The target was the chicken (Gallus gallus) neurotrophic factor BDNF, precursor form.

Target sequence: HSDPARRGELSVCDSTSEWVTAAEKKTAVDMSGATVTVLEKVPVPKGQLKQYFYETKCNPKGYTKEGCRGIDKRHWNSQCRTTQSYVRALTMDNKKRVGWRFIRIDTSCVCTLTIKRGR

Starting antibody Fv: VH: QVQLVQSGAEVKKPGSSVKVSCKASGYTFSNYLISWVRQAPGQGLEWMGRIFILFDNTNYAQKFQGRVTITADKSTSTAYMELSSLRSEDTAVYYCARGALYFALGDTVDYWGQGTTVTVSS VL: QSVLTQPPSASGTPGQRVTISCSGSSSISDLTLFNWYQQLPGTAPKLLIYDNNKRPRGVPDRFSGSKSGTSASLAISGLQSEDEADYYCAAWDFIENTEVFGGGIKLTVL

This is the structural model for those sequences.
Amino acid sequence: HSDPARRGELSVCDSTSEWVTAAEKKTAVDMSGATVTVLEKVPVPKGQLKQYFYETKCNPKGYTKEGCRGIDKRHWNSQCRTTQSYVRALTMDNKKRVGWRFIRIDTSCVCTLTIKRGR
Amino acid sequence: QVQLVQSGAEVKKPGSSVKVSCKASGYTFSNYLISWVRQAPGQGLEWMGRIFILFDNTNYAQKFQGRVTITADKSTSTAYMELSSLRSEDTAVYYCARGALYFALGDTVDYWGQGTTVTVSS
Amino acid sequence: QSVLTQPPSASGTPGQRVTISCSGSSSISDLTLFNWYQQLPGTAPKLLIYDNNKRPRGVPDRFSGSKSGTSASLAISGLQSEDEADYYCAAWDFIENTEVFGGGIKLTVL
């Protein structure tokens, strides 16, 4: 099934996905929390390849303003939040050292719940 | 065929410097990195540093920071490692090794030079 | 600083399976890719395994690598006398941009 609504399934959070090139991204945060420059190209035996990343984030124009779909608002505060994962990228640090590093990219939009206070 | 041919053995006095060469052939030199690794007699492998030749960009192990200089000459496809202020504990075999930069390999070295013995004795 | 620890020696008999270990310090990421190098006596090291479990062309399939968390293992099945060598694990430290070698393990074939 490629259409969740045909199966009676609805997403609790709206998200968007896109391919982002290193030129569009420019910088990222690495595993140590430092900002690094994402290099546009990777040397390979036959030339160079562009770096690009598939990013998924919460849709700012979607249903996320009112919290997550299908949540009992009497008992829960809910919020859709973009989450990140690490991927390997060729980067340059603030000391101009080139190297492969793990950088954070947006990879999902998940529902976060907290119990309402006083309940 | 990929080859890395290193300069010959050297005998040096303490306090001097040594410069070892590593001539590469059989591939596009500038699209790879060269790492330098040494091995003292009866000891394990010790990473000294590496150069991304395309970027003229080096990184050194902390132990050698300030004593090692790694360079490359693209016109001759030759990398160099210079170690200064030599001591007896710098007696070792010095290897150059090629590292691929493409996606799956990270900084993995795949071809090694034959090694250059450097002996530091008074 | 990342540290890779290997036992100093191991032994086996021809035809047996031997597993050689490599333990990473707590600073080793679970995303780390491990390499293995074989060094026969009097020769330069040779890449044996890369990216945890991949064999370069020309390496027999009796050599296999695996990773569990921050530790790596090299297995040699059908042990042969020519497998007597020093074996080094290695990993790239993605924070410091340095390579780290294990101390090496001398494998003796009895």

All structures and binding effects described here were computed, and none was tested by experiment.

The first step put tyrosine in place of H:Leu54 and glycine in place of H:Ala104 (H: and L: mark the heavy and light chains, target residues have no prefix, and each chain is numbered sequentially). The leucine had rested on Pro43, and the alanine had grazed Arg88. The pair seemed favorable to predicted binding, and this design became the incumbent. H:Tyr54 kept Pro43 and hydrogen-bonded to Gln48, while H:Gly104 brushed Arg88 and Trp100. Either the tyrosine's reach or the glycine's flexibility could have helped.

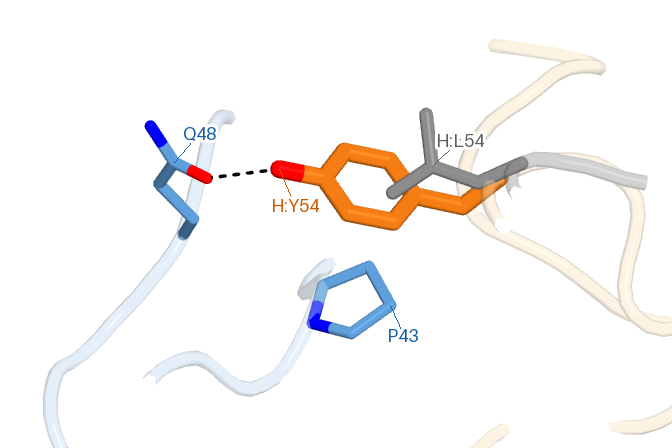
Tyrosine in place of H:Leu54 near Pro43 and Gln48, with the old side chain gray, the new one orange and target residues blue. The close-ups each come from a single predicted structure, whose polar contacts are dashed; the text follows the consensus of the predictions, so the two can differ.

Next came phenylalanine in place of H:Arg50, which had hydrogen-bonded to the Val98 backbone, and glutamine in place of H:Asn59, which had leaned on Arg97. Relative to the incumbent, this variant was predicted to bind far worse and was dropped. It had no reliable modeled placement. Phenylalanine cannot donate that hydrogen bond, but either change could have been responsible.

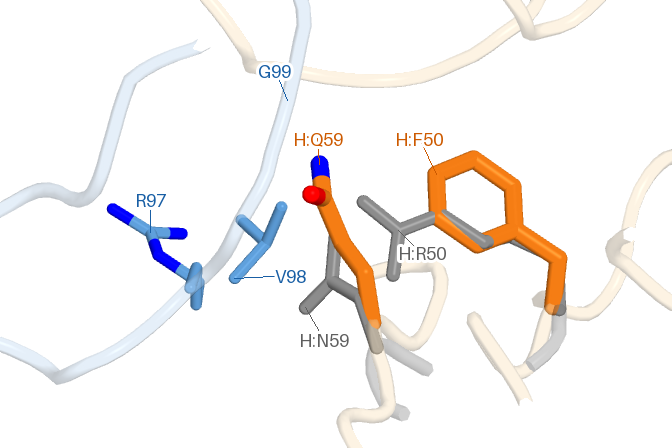
Phenylalanine in place of H:Arg50 and glutamine in place of H:Asn59, near Arg97, Val98 and Gly99.

The third step put glutamate in place of both H:Phe103 and H:Leu105, and tryptophan in place of L:Asp51. The phenylalanine had grazed Arg88, the leucine had covered Arg88, Trp100 and Phe102, and the aspartate had formed a salt bridge with Arg88. In a word, the prediction was neutral, and the incumbent stayed. H:Glu103 and L:Trp51 found no lasting partners, but new backbone hydrogen bonds, including H:Glu105 to Trp100 and H:Gly104 to Arg88, may have offset the losses.

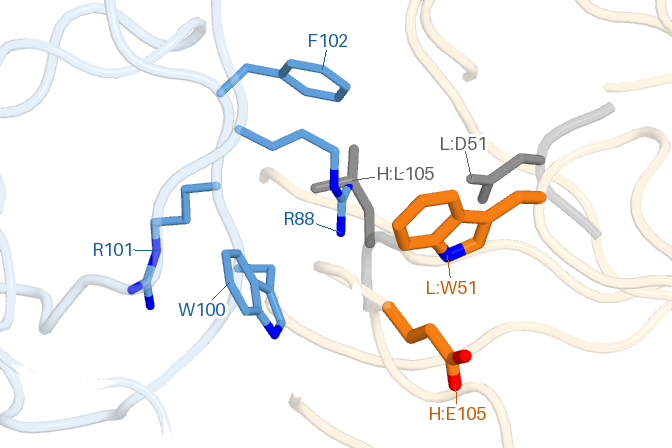
Glutamate in place of H:Leu105 and tryptophan in place of L:Asp51, near Arg88, Trp100 and Phe102.

The fourth step combined tyrosine in place of H:Phe55, aspartate in place of H:Ala100 and asparagine in place of L:Ile95. The phenylalanine had nestled against Leu39, Pro43, Leu90 and Val98, the alanine had lacked a stable contact, and the isoleucine had touched Ser32. The prediction classed this mutant as affinity-enhancing, and all three changes were kept. H:Tyr55 held the same hydrophobic patch and added a hydrogen bond to the Lys41 backbone, a plausible source of the gain. H:Asp100 skimmed Pro45, and L:Asn95 let go of the target.

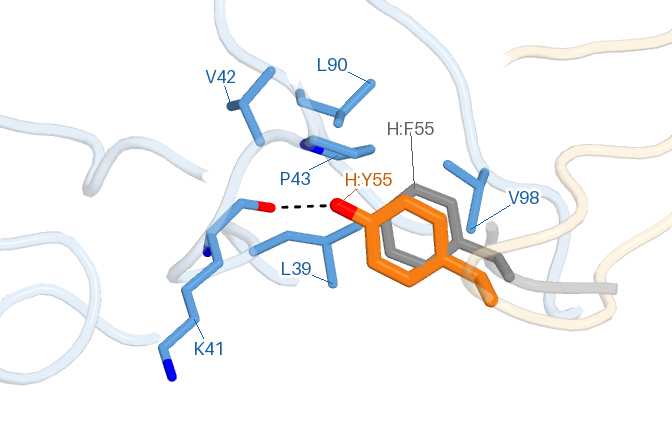
Tyrosine in place of H:Phe55, near Leu39, Lys41, Pro43, Leu90 and Val98.

Then came leucine in place of H:Asn31, phenylalanine in place of L:Leu31 and tryptophan in place of L:Glu96. The asparagine had touched Pro43 and hydrogen-bonded to the Val44 backbone, the leucine had met Met31 and Phe102, and the glutamate had grazed Arg97. Predicted binding was impaired, so the set was discarded. H:Leu31 lay along Pro43, Val44 and Pro45, L:Phe31 added Tyr86, and L:Trp96 only brushed Arg97. Perhaps the extra packing could not repay the lost hydrogen bond.

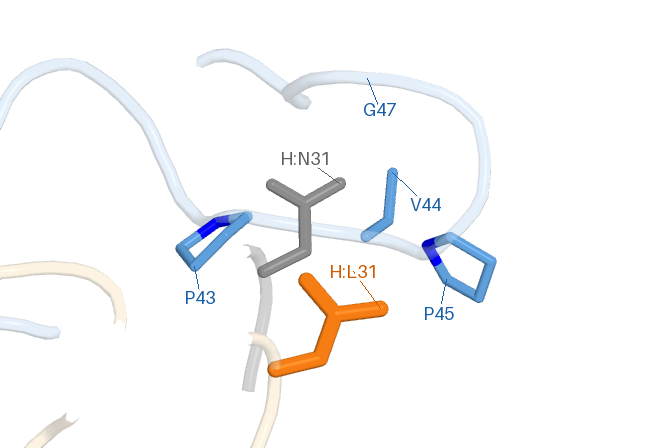
Leucine in place of H:Asn31, near Pro43, Val44 and Pro45.

The sixth step put alanine in place of H:Gly104, whose backbone had bonded to Arg88, and valine in place of L:Asn97, which had touched Arg97 and hydrogen-bonded to Arg101. The pair seemed inconsequential for predicted binding and was not kept. Both bonds disappeared, though the valine retained Arg97. New contacts elsewhere, such as H:Phe52 against Pro43 and Leu90, may have compensated.

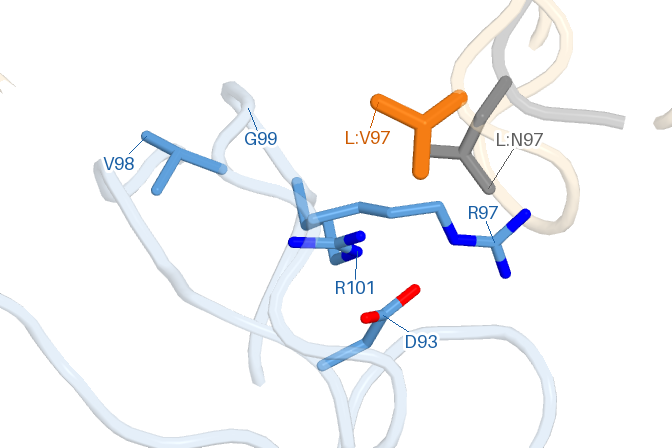
Valine in place of L:Asn97, near Arg97 and Arg101.

Phenylalanine in place of H:Tyr55 followed, removing the hydroxyl that had reached the Lys41 backbone. Compared with the incumbent, it was expected to bind worse, and tyrosine stayed. The ring still met Leu39, Pro43, Leu90 and Val98, so this isolated change suggested that the hydrogen bond mattered beyond the packing.

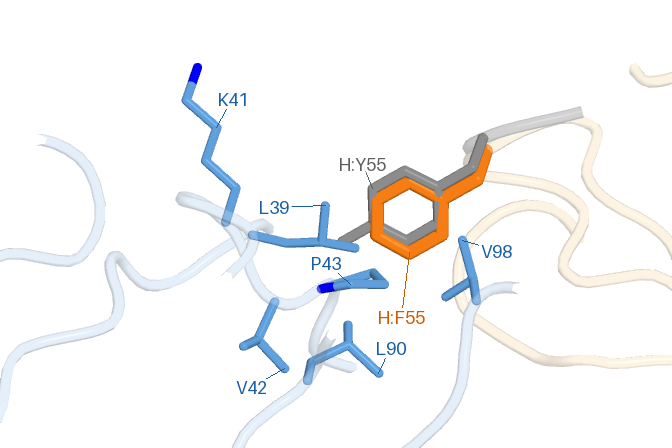
Phenylalanine in place of H:Tyr55, near Leu39, Lys41, Pro43, Leu90 and Val98.

The eighth step put tryptophan in place of both H:Asn57 and H:Tyr102, and valine in place of H:Leu101. The asparagine had hydrogen-bonded to the Lys96 and Val98 backbone. The leucine had touched Pro43 and the tyrosine Val44 and Leu49, their backbones bonding to Trp100 and Arg88 respectively. In short, the prediction was far worse, and nothing was kept. No dependable bound arrangement emerged, so contacts could not explain why, although tryptophan is a bulky substitute for a small residue that grips backbone.

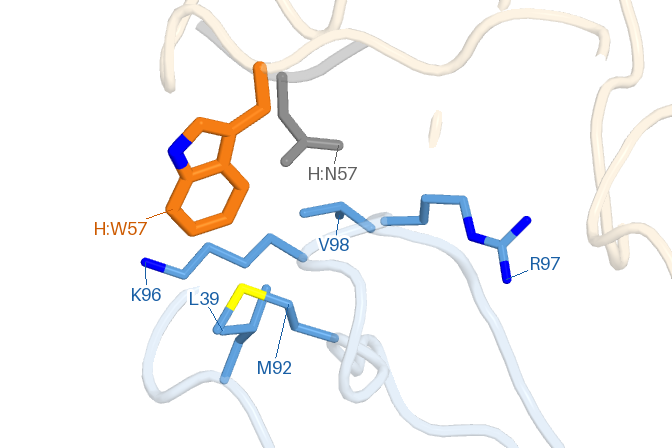
Tryptophan in place of H:Asn57, near Lys96, Arg97 and Val98.

Next was proline in place of H:Tyr54, which had rested on Pro43 and bonded to Gln48. It was computed to be strongly affinity-reducing and was rejected. The proline still touched Pro43, but the Gln48 bond vanished, and H:Asn31 and H:Tyr32 lost contacts along Pro43 to Pro45. Proline's constrained backbone may have distorted CDR-H2 and unsettled the neighboring loop.

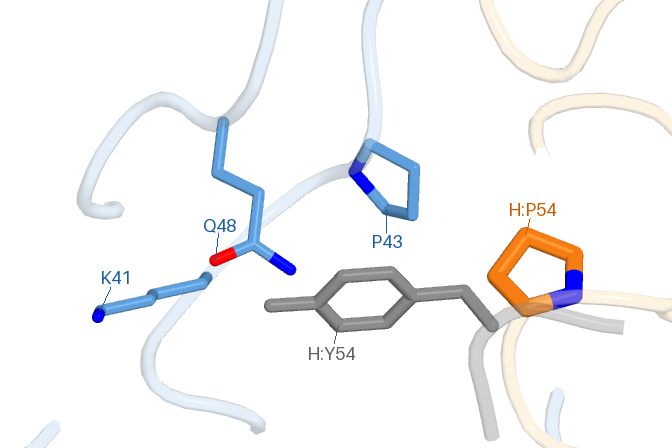
Proline in place of H:Tyr54, near Lys41, Pro43 and Gln48.

The tenth step put isoleucine in place of H:Leu101, the partner of Pro43 and Trp100, and leucine in place of H:Phe103, which had no persistent contact. Predicted binding was greatly improved, and both were carried forward. H:Ile101 kept the same contacts and H:Leu103 merely grazed Arg88, while H:Asp100 settled onto Pro45 and H:Tyr102 onto Trp100. CDR-H3 may have seated better, but these modest shifts hardly explained so large a gain.

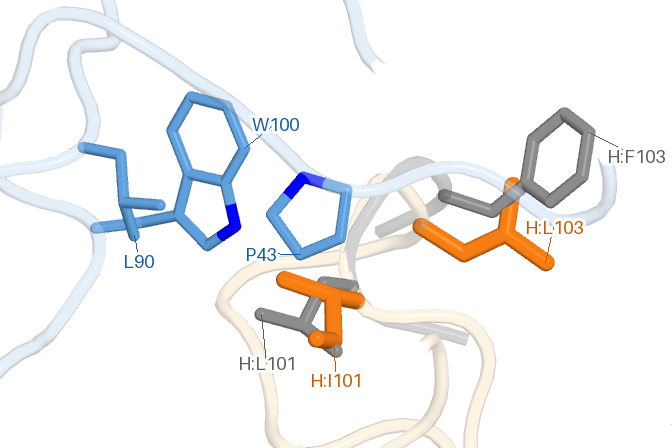
Isoleucine in place of H:Leu101 and leucine in place of H:Phe103, near Pro43, Leu90 and Trp100.

Phenylalanine in place of L:Leu31, then lying against Phe102, was next tried alone. Relative to the incumbent, it was predicted to bind about the same, and leucine remained. The ring reached Met31 and Tyr86 as well, suggesting that extra packing here was worth little. It also hinted that the fifth step's loss lay with the other changes.

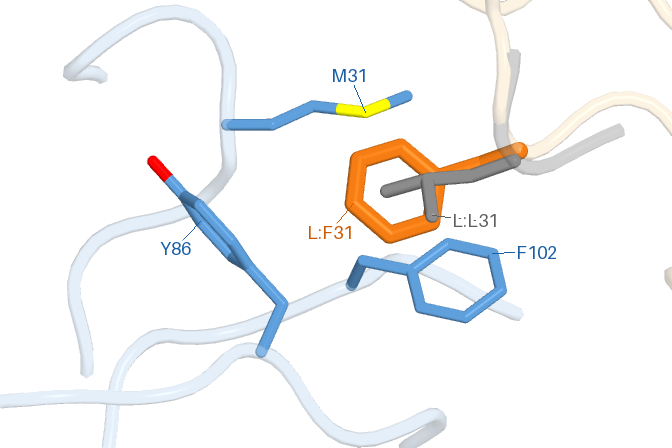
Phenylalanine in place of L:Leu31, near Met31, Tyr86 and Phe102.

The twelfth step put isoleucine in place of H:Phe52, which had leaned on Val98. The change seemed slightly favorable to modeled binding and joined the incumbent. Isoleucine kept Val98 and L:Leu31 picked up Met31, while some contacts lapsed, including the bond from H:Tyr54 to Gln48. A compact hydrophobic residue apparently sufficed, though the contacts gave no clear reason for the small advantage.

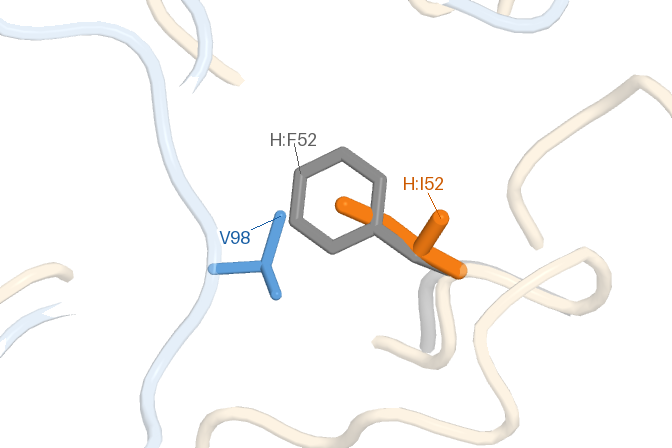
Isoleucine in place of H:Phe52, near Val98.

Aspartate then went in place of both H:Leu105, which had lain against Arg88 and Phe102, and L:Leu31, which had touched Met31 and Phe102. The word for this prediction was neutral, and both leucines stayed. H:Asp105 formed a salt bridge with Arg88, whereas L:Asp31 made no lasting contact. The charge pairing may have balanced the lost hydrophobic packing.

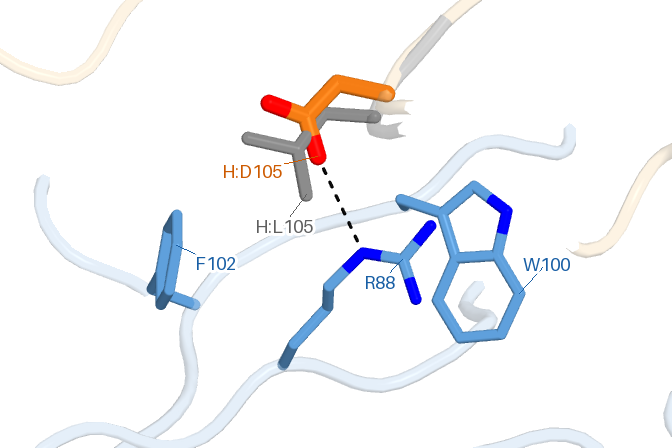
Aspartate in place of H:Leu105, near Arg88, Trp100 and Phe102.

Another step combined histidine in place of H:Asn31, tryptophan in place of H:Leu105 and lysine in place of L:Glu96. The asparagine had bonded to the Val44 and Pro45 backbone, the leucine had covered Arg88 and Phe102, and the glutamate's backbone had bonded to Arg97. The predicted classification was affinity-reducing, and the incumbent stood. H:His31 bonded to the Val44 and Gly47 backbone, H:Trp105 met Arg88 and Trp100, and L:Lys96 only skimmed Arg97. H:Tyr102 and H:Gly104 lost their backbone bonds to Arg88, possibly through crowding by the tryptophan, though no change was isolated.

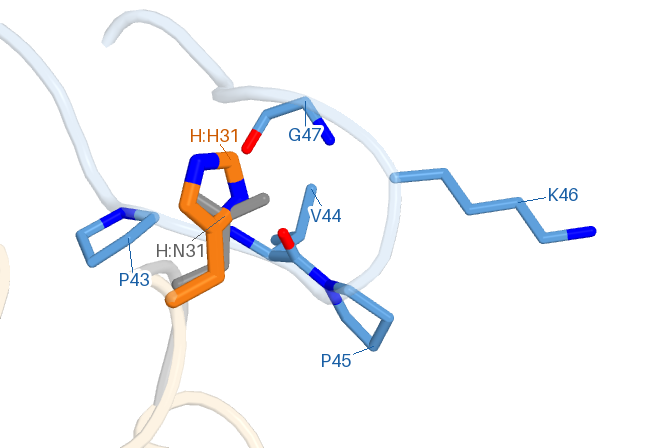
Histidine in place of H:Asn31, near Val44, Pro45 and Gly47.

The fifteenth step put methionine in place of H:Gly104, whose backbone had bonded to Arg88. Binding was predicted to be impaired, and glycine was retained. Methionine found no stable partner, H:Tyr102 also lost its Arg88 bond, and H:Leu105 left Phe102. Since alanine had been tolerated alongside another change, the loop probably had room only for something small.

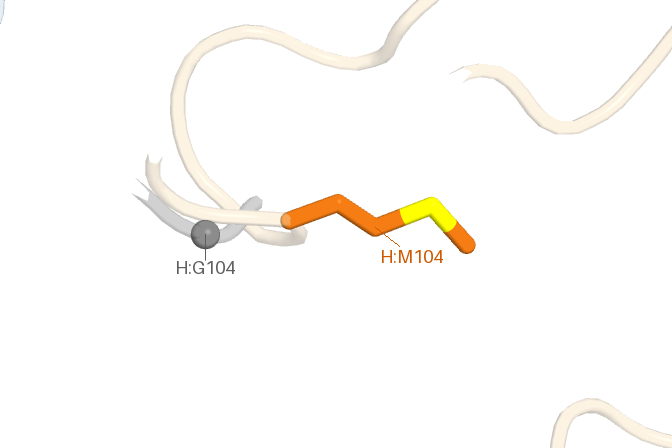
Methionine in place of H:Gly104.

The best design overall came from the twelfth step and was predicted to bind far better than the start. It carried H:Ile52, H:Tyr54, H:Tyr55, H:Asp100, H:Ile101, H:Leu103, H:Gly104 and L:Asn95.

Its sequence: VH: QVQLVQSGAEVKKPGSSVKVSCKASGYTFSNYLISWVRQAPGQGLEWMGRIIIYYDNTNYAQKFQGRVTITADKSTSTAYMELSSLRSEDTAVYYCARGDIYLGLGDTVDYWGQGTTVTVSS VL: QSVLTQPPSASGTPGQRVTISCSGSSSISDLTLFNWYQQLPGTAPKLLIYDNNKRPRGVPDRFSGSKSGTSASLAISGLQSEDEADYYCAAWDFNENTEVFGGGIKLTVL

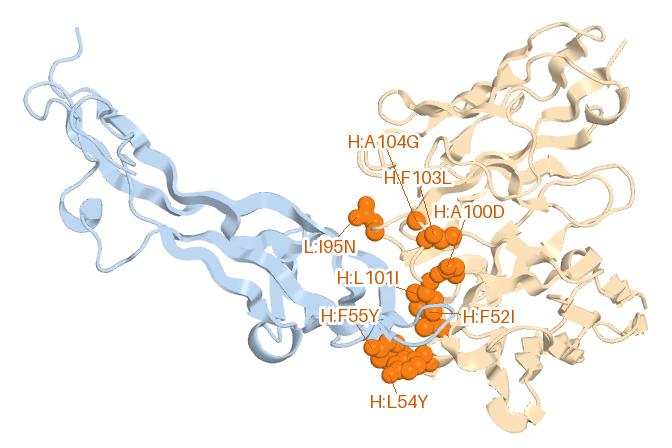
The whole final complex, with the target pale blue, the binder pale orange and side chains that differ from the start as orange spheres.

The predictions favored a binder whose heavy chain covered the hydrophobic surface around Pro43, Val98 and Trp100 while hydrogen-bonding to nearby target backbone. In CDR-H2, that meant tyrosine at H:55 to pack and reach Lys41, tyrosine at H:54 against Pro43, and, by a slight margin, isoleucine at H:52. The polar H:Asn31, H:Arg50 and H:Asn57 gripped backbone and looked worth keeping, though they were replaced only in combinations. In CDR-H3, the predictions favored H:Ile101 together with H:Leu103, with H:Tyr102 and a small residue at H:104 offering their backbone to Arg88.

H:105 accepted leucine or an acidic residue in the combinations tried, and L:31 was similarly forgiving. The predictions argued against proline at H:54, losing the hydroxyl at H:55 and a long side chain at H:104, and, less directly, against trading the polar backbone partners for bulky or hydrophobic residues.